# Stepwise mutation of a nanobody against a bacterial VOC domain-containing protein

The starting design was a 113-residue nanobody (VHH), modelled with all three CDRs against strands and adjoining loops of a bacterial VOC domain-containing protein. All structures and binding effects were computed, not measured.

Target sequence: MEMIPPGRLGWLDLTVDAAPEVRDFYSRVIGWKPEGVEMDGYDDFNMLDDTGEPAAGICHRKGMNAGIPPVWIPYFIVEDIETATKQAVRNGGEEVELRREEDGTLVLSILKDPAGAVFALFQSEEMDDEEDED

Starting design: DVQLVESGGGLVQPGGSLRLSCAASESITIYHALAWYRQGPGEQRELVAVIIKLDLTNYADSVKGRFTISRDNAKNMVYLLMSNLRPEDTAVYYCNRGTSEPWGQGTQVTVSS

This is the structural model for those sequences.
């Protein structure tokens, strides 16, 4: 499976004003190795483990990320992000930021739970374990 | 040390389409960031499209709505579907992982009558 099943932790991001310094902090503490990801005139960072697998992101609070709270944000995978986001709000959560593609498709929800903890929702891509249609 | 090999370029008329391919020598996952760049004659290399964790994408303004980046992690492939091509899209196109990786040879796209 190249997809992450609904209900699982899918990613972990940290978005901060001092991203290069924080990048280096976590490199020293955890042993992660940064790999630059070009944004609009600057790099954000994938933090790689010993196998070269990205383990987490460390991003600048710039551009589209300017409004993101400076805490580690877990991304949880859900089957239907529109429904899950509505459920979060109906159950005492708050929207922090919703990101939509140009066609209106919701692709990321950054939210707070009723205790004020920040998390994000991301929709699993078509979970296609249909057997071969042959 | 990941090697990335571009292919699929060619000569196409304005308004035409091409699909570029990028083959990675090592496994890529939904967490890796992969990007297409291009470099026209005498110009600096510029970012065209990026696909990052969880298949989120971003595009240069000049190609939004015309180009689509995608990947097939089971095949270690990244693609750039280019449509409605214009003469100013003429360039050598490169794929890369990370901003400090060595560049491959690229694949030439020429949009000309």
């Amino acid at each position: 499976m190249e997809m992450i099943p609904p209900g699982r932790l899918g990613w972990l991001d940290l978005t901060v004003d001092a991203a290069p310094e924080v990048r280096d902090f976590y490199s020293r503490v955890i042993g992660w190795k940064p790999e630059g990801v070009e944004m609009d005139g600057y790099d954000d960072f994938n933090m790689l483990d010993d196998t070269g697998e990205p383990a987490a992101g460390i991003c600048h609070r710039k551009g589209m990320n300017a409004g993101i709270p400076p805490v580690w944000i877990p991304y949880f995978i859900v089957e239907d992000i529109e429904t899950a986001t509505k459920q979060a709000v109906r159950n005492g959560g708050e929207e922090v930021e919703l990101r939509r593609e140009e066609d209106g498709t919701l692709v990321l929800s950054i939210l707070k739970d009723p205790a004020g903890a920040v998390f994000a929702l991301f929709q699993s891509e078509e979970m296609d374990d249909e057997e071969d249609e042959d | 040390d990941v090697q990335l090999v571009e292919s699929g370029g060619g000569l196409v008329q304005p308004g035409g389409s091409l699909r570029l391919s990028c083959a990675a020598s090592e496994s890529i996952t939904i967490y890796h960031a992969l990007a297409w760049y291009r470099q026209g004659p005498g110009e600096q290399r510029e970012l065209v499209a990026v696909i990052i964790k969880l298949d989120l994408t971003n595009y240069a303004d000049s190609v939004k709505g015309r180009f689509t980046i995608s990947r097939d992690n089971a095949k270690n492939m990244v693609y750039l579907l280019m449509s409605n091509l214009r003469p100013e899209d003429t360039a050598v196109y490169y794929c890369n992982r990370g901003t400090s990786e060595p560049w491959g040879q690229g694949t030439q796209v020429t949009v000309s009558s």

Residues are numbered sequentially along each chain, without an antibody scheme. In CDR1, binder Y31 lay against target I4, G10, W11 and P54. In CDR2, binder K53 met target W11 and D13, while binder L54 and L56 shared target F122. In CDR3, binder R97 and T99 engaged an acidic stretch carrying target E35, E38 and D43. Each step was made on the working design, the best up to that point, and compared with it.

## 1. L54V+T99V

The predicted interaction between the target and the L54V+T99V variant suffered severely. Binder L54 had rested on target Y75 and F122, and binder T99 had hydrogen-bonded to target D43. The variant could not be placed reliably. Valine is shorter than leucine and lacks threonine's hydroxyl, so either site may have been harmed. The starting design was kept.

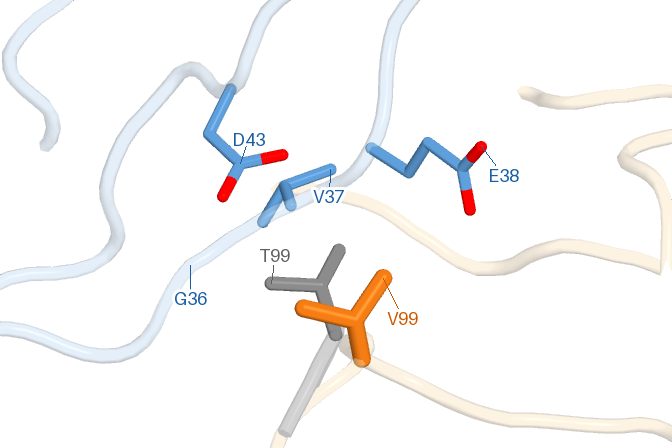
Binder T99V near target G36, V37, E38 and D43, with the old side chain gray, the new one orange and target residues blue. The close-ups each come from a single predicted structure, whose polar contacts are dashed; the text goes by what most predictions agree on, which may be fewer bonds.

## 2. L54M+T99E

The modelled grip of the L54M+T99E variant on the target loosened. Binder M54 kept target F122 and exchanged target Y75 for G10 and W11. Binder E99 lost threonine's hydrogen bonds to target G36 and D43 and brought a negative charge near target E38 and D43. Repulsion was a plausible cause, although CDR1 also lost hydrogen bonds and M54 may have contributed.

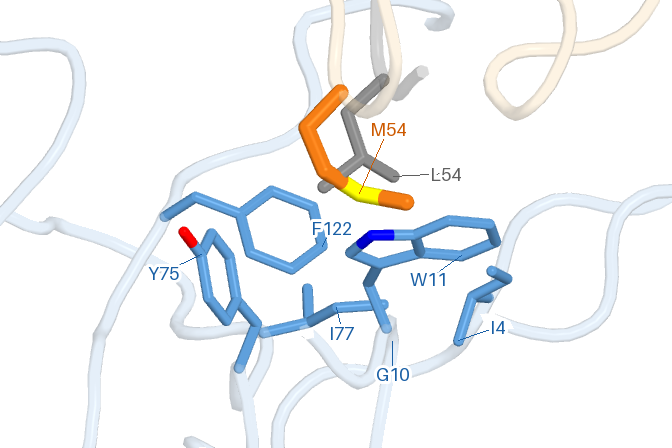
Binder L54M among target G10, W11, Y75 and F122.

## 3. K53S+L54V

Once K53S+L54V was made, the computed interaction with the target was badly undermined. No dependable pose emerged. Serine was probably too short to reproduce the packing of binder K53 on target W11, and it lacked the charge for a salt bridge with target D13. L54V again accompanied a large loss, but was not tested alone.

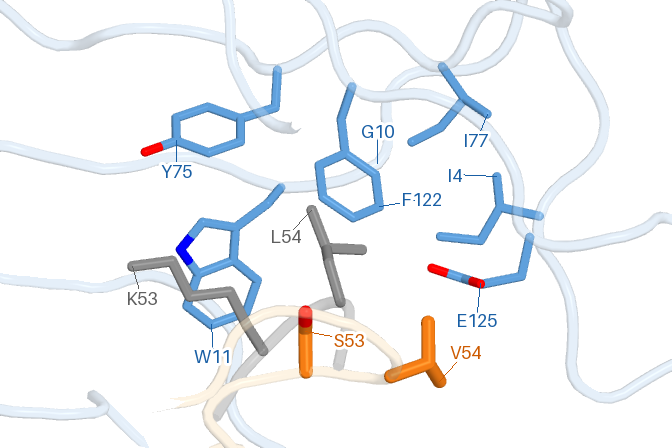
Binder K53S+L54V laid onto the earlier pose, near target W11, Y75 and F122.

## 4. K53F+R97L

In terms of predicted binding, K53F+R97L made the binder inferior to the working design. Binder F53 lay against target W11 and Y75, while binder L97 only grazed target E35. The salt bridges to target D13 and E35 were gone, as was the hydrogen bond from binder T99 to target D43. Added aromatic packing apparently did not repay these polar losses.

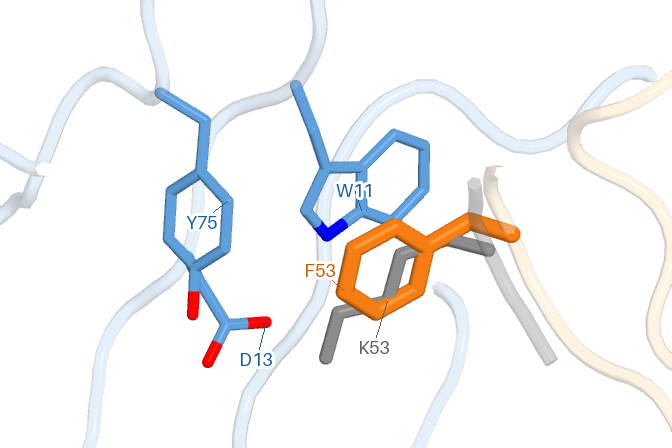
Binder K53F beside target W11, D13 and Y75.

## 5. L54I+L56N

The modelled interaction between the target and the L54I+L56N variant suffered greatly. The binder's leucines had together covered target Y75, V107 and F122, and the variant found no convincing position. Isoleucine branches closer to the backbone and asparagine is polar, so either could have spoiled the fit to this hydrophobic patch.

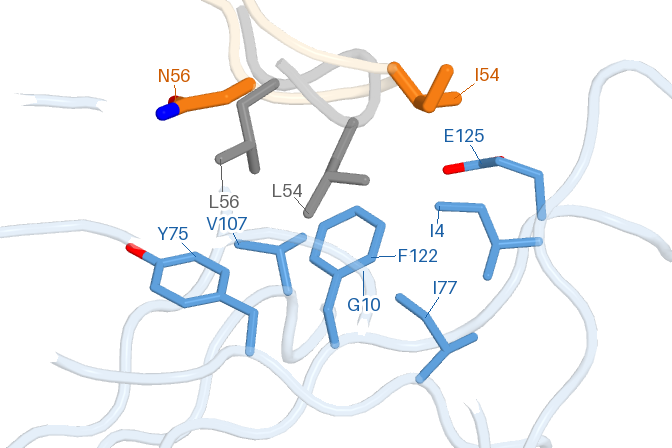
Binder L54I+L56N superimposed on the earlier pose, with target Y75, V107 and F122.

## 6. L34M+I52G

The grip of the L34M+I52G variant on the target was predicted to loosen. Binder position 34, in CDR1, made no lasting contact before or after. In CDR2, glycine gave up a marginal contact with target V37, and elsewhere binder T29 stopped packing against target E53. These small changes explained little; altered internal packing or loop flexibility may have mattered.

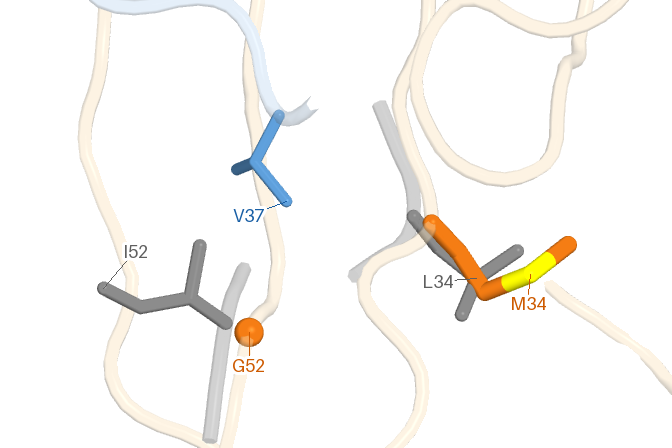
Binder L34M+I52G, shown with target V37.

## 7. K53H+D55N

Once K53H+D55N was made, the predicted interaction with the target was strengthened, and the variant became the working design. Binder H53 gave up the salt bridge to target D13 but stayed against target W11 and now hydrogen-bonded to it. Binder D55, also in CDR2, had sat near the like-charged target E125, whereas neutral N55 formed a hydrogen bond with it. Together these gains seemingly outweighed the losses, which included CDR1 hydrogen bonds to target N46 and E53.

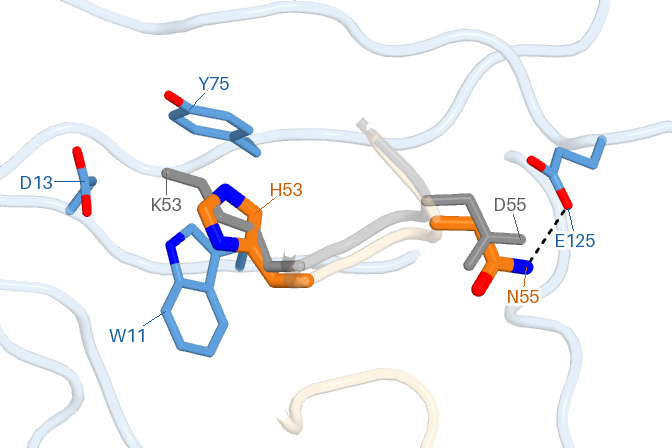
Binder K53H+D55N with target W11, D13, Y75 and E125.

## 8. Y31D+L56R

For binding the target, Y31D+L56R was expected to make the binder far inferior to the working design. Binder Y31 had spanned target I4, W11, E53 and P54, and binder L56 had touched target F122. No trustworthy complex was obtained. Both mutations put charges at largely nonpolar contacts, and aspartate may also have been repelled by target E53.

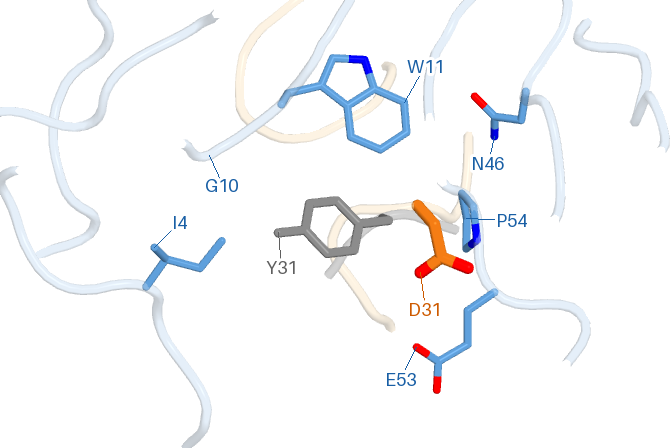
Binder Y31D among target I4, W11, E53 and P54.

## 9. A33S+L54F

The computed interaction between the target and the A33S+L54F variant suffered. In CDR1, binder S33 kept alanine's contact with target V37 and added a hydrogen bond to target N46. Binder F54 retained target G10, I77 and F122 and also reached target I4 and W11. The contacts therefore did not explain the decline, though crowding by the ring or burial of the hydroxyl was conceivable.

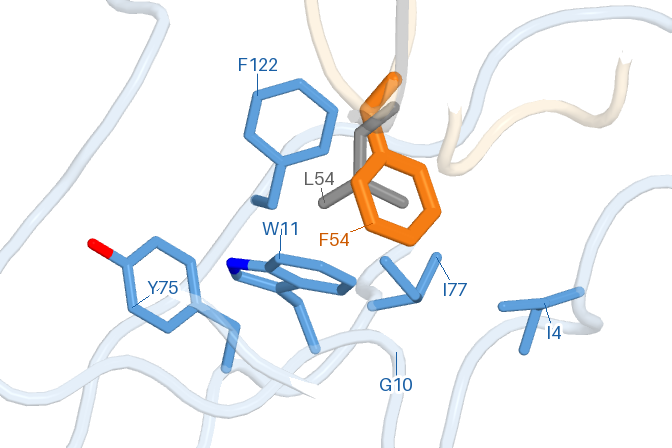
Binder L54F with target I4, G10, W11, I77 and F122.

## 10. Y31P+T99I

The predicted grip of the Y31P+T99I variant on the target loosened sharply, and its placement was uncertain. Proline removed the binder's aromatic ring from beside target W11 and may have distorted CDR1. Isoleucine could not replace the hydroxyl of binder T99 as a partner for target D43, so both loops plausibly lost an anchor.

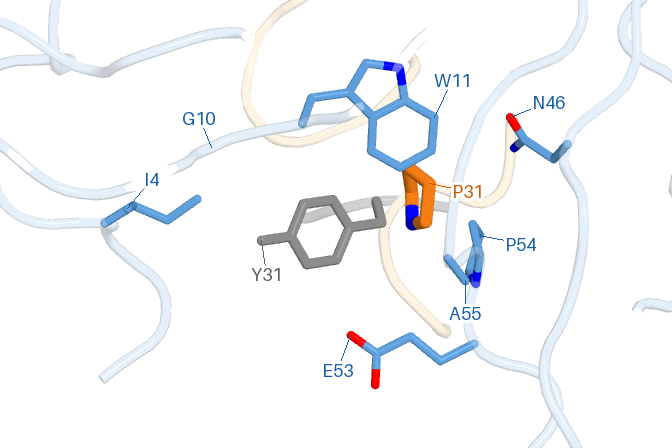
Binder Y31P laid onto the earlier pose, near target I4, G10, W11 and P54.

## 11. A33S+H53K

Once A33S+H53K was made, the modelled interaction with the target was severely undermined, leaving no reliable pose. Binder A33 had touched target V37, and binder H53 had hydrogen-bonded to target W11. Losing that bond may have contributed, but the contacts did not account for the size of the drop: binder K53 had been accommodated in the starting design, and S33 in step 9.

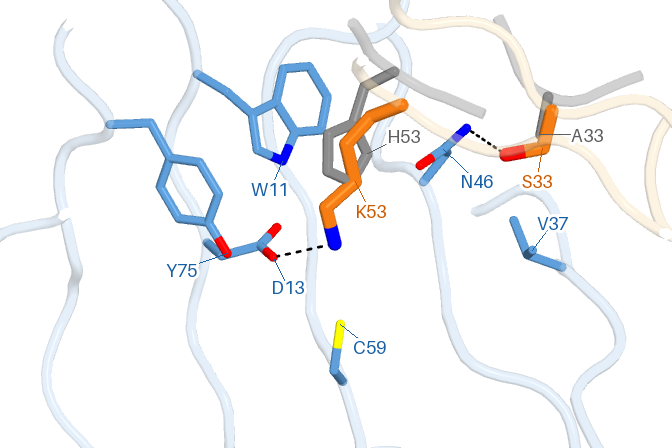
Binder A33S+H53K with target W11, D13, V37 and N46.

## 12. L56I+E101N

In terms of computed binding, L56I+E101N made the binder superior to the working design, and both mutations were carried forward. Binder I56 rested on target F122 as leucine had, while binder position 101, in CDR3, had no persistent contact in either form. The contacts offered no clear explanation. Isoleucine may have fitted better, or shedding a negative charge may have suited the acidic target.

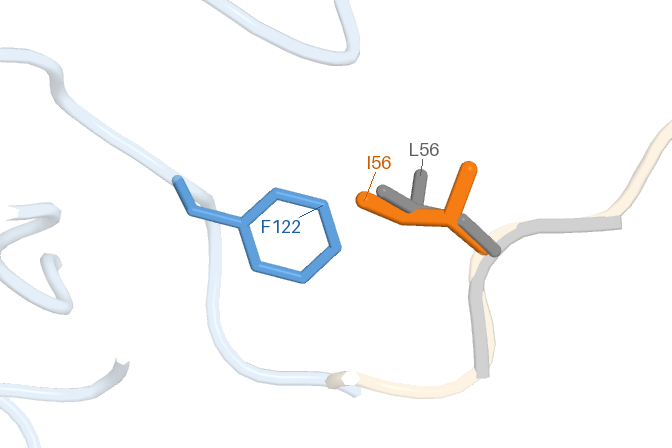
Binder L56I beside target F122.

## 13. Y31N+R97Q

The interaction between the target and the Y31N+R97Q variant was predicted to suffer. Binder N31 kept target W11, P54 and the hydrogen bond to the target G10 backbone, but no longer reached target I4 or E53. Binder Q97 replaced the salt bridge to target E35 with a hydrogen bond. CDR1 regained hydrogen bonds to target N46 and E53, apparently without offsetting the lost packing and charge pairing.

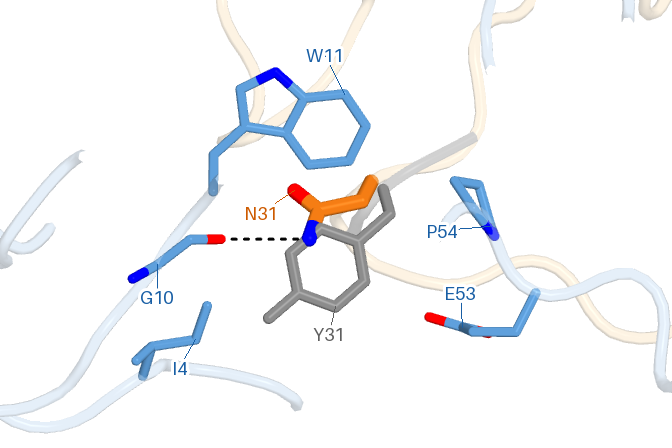
Binder Y31N among target I4, G10, W11, E53 and P54.

## 14. T29D+Y31H

The computed grip of the T29D+Y31H variant on the target loosened. In CDR1, binder T29 had leaned on target E53; aspartate instead touched target M1 and placed a like charge near that glutamate. Binder H31 preserved the hydrogen bond to target G10 but, like asparagine, lost target I4 and E53. Repulsion, reduced packing or both may have been responsible.

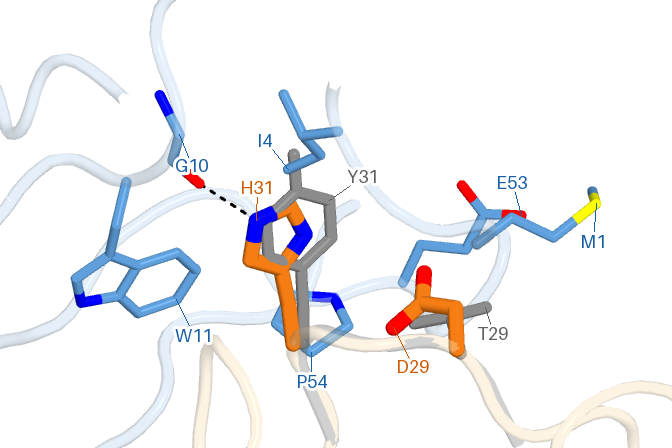
Binder T29D+Y31H with target M1, I4, W11 and E53.

## 15. Y31R+L54T

Once Y31R+L54T was made, the predicted interaction with the target was heavily undermined. Binder Y31 and L54 had both touched target W11, with the leucine also meeting target G10, I77 and F122. The variant had no well-defined binding position. Flexible, charged arginine and small, polar threonine were probably poor substitutes on this mostly hydrophobic surface.

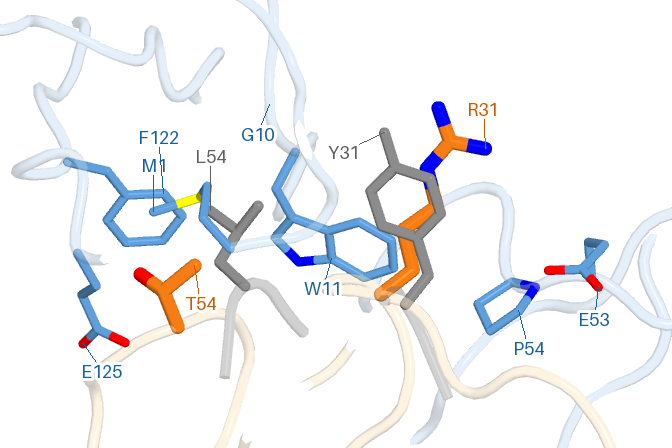
Binder Y31R+L54T near target G10, W11, P54 and F122.

## 16. V50L+I52K

In terms of modelled binding, V50L+I52K made the binder superior to the working design, which it replaced. Both positions lay in CDR2. Binder V50 had made no sustained contact, whereas the longer L50 reached target V37. Binder K52 only brushed that valine, as isoleucine had. The new packing may have helped, as may a positive charge near an acidic target, but their contributions were not separated.

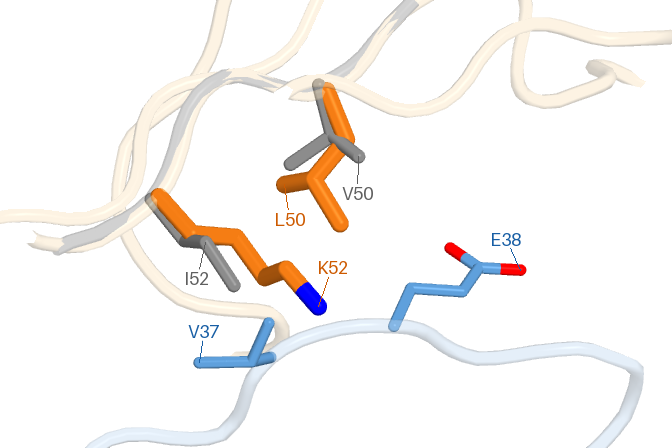
Binder V50L+I52K beside target V37 and E38.

## 17. N55G+T99D

The predicted interaction between the target and the N55G+T99D variant suffered greatly, and the working design was retained. Binder G55 lost the hydrogen bond to target E125. Binder D99 kept its backbone pairing with target G36, but faced target D43 with a like charge instead of a hydrogen bond. Binder framework residue Y37 also lost its bond to target E38. As in step 2, an acid at binder position 99 was probably repelled, although the glycine may have shared the blame.

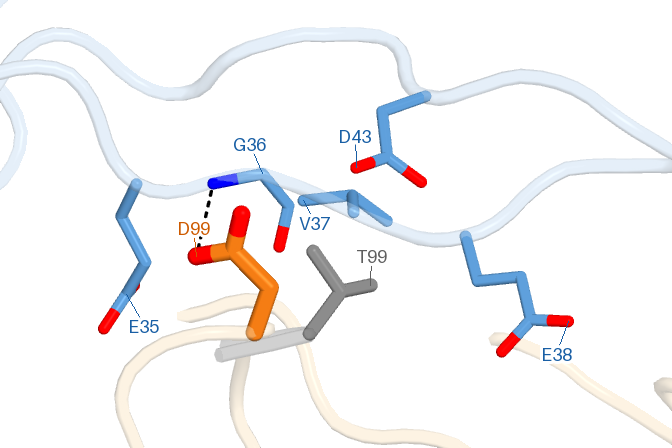
Binder T99D near target G36, E38 and D43.

## Final design and what the predictions favored

The best design overall carried V50L+I52K+K53H+D55N+L56I+E101N, from steps 7, 12 and 16. Its predicted binding was far better than that of the starting design, and its interface was modelled with confidence.

Final sequence: DVQLVESGGGLVQPGGSLRLSCAASESITIYHALAWYRQGPGEQRELVALIKHLNITNYADSVKGRFTISRDNAKNMVYLLMSNLRPEDTAVYYCNRGTSNPWGQGTQVTVSS

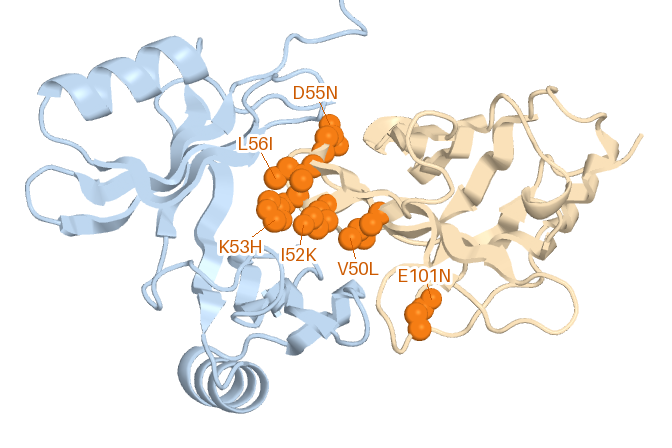
The whole final complex, with the target pale blue, the binder pale orange and side chains that differ from the start as orange spheres.

Because mutations came in pairs, preferences at single positions remained inferences. On the target's hydrophobic surface, the predictions favored tyrosine at binder position 31, spanning target I4, W11 and P54, and aliphatic binder residues L54 and I56 against target F122. Binder A33 and L50 supplied nonpolar contact with target V37.

Around this packing, they favored matched polar partners: binder H53 for target W11, neutral binder N55 for target E125, positive binder R97 for target E35, and binder Y37 for target E38. Binder T99 combined backbone pairing to target G36 with a hydroxyl for target D43. Every retained pair also made the binder's net charge more positive or removed an acidic side chain.

The predictions disfavored acids facing the target's carboxylates, notably at binder positions 29, 55 and 99, and every variant that introduced glycine into CDR2 or replaced binder Y31, L54, R97 or T99, even when the replacement made more contacts.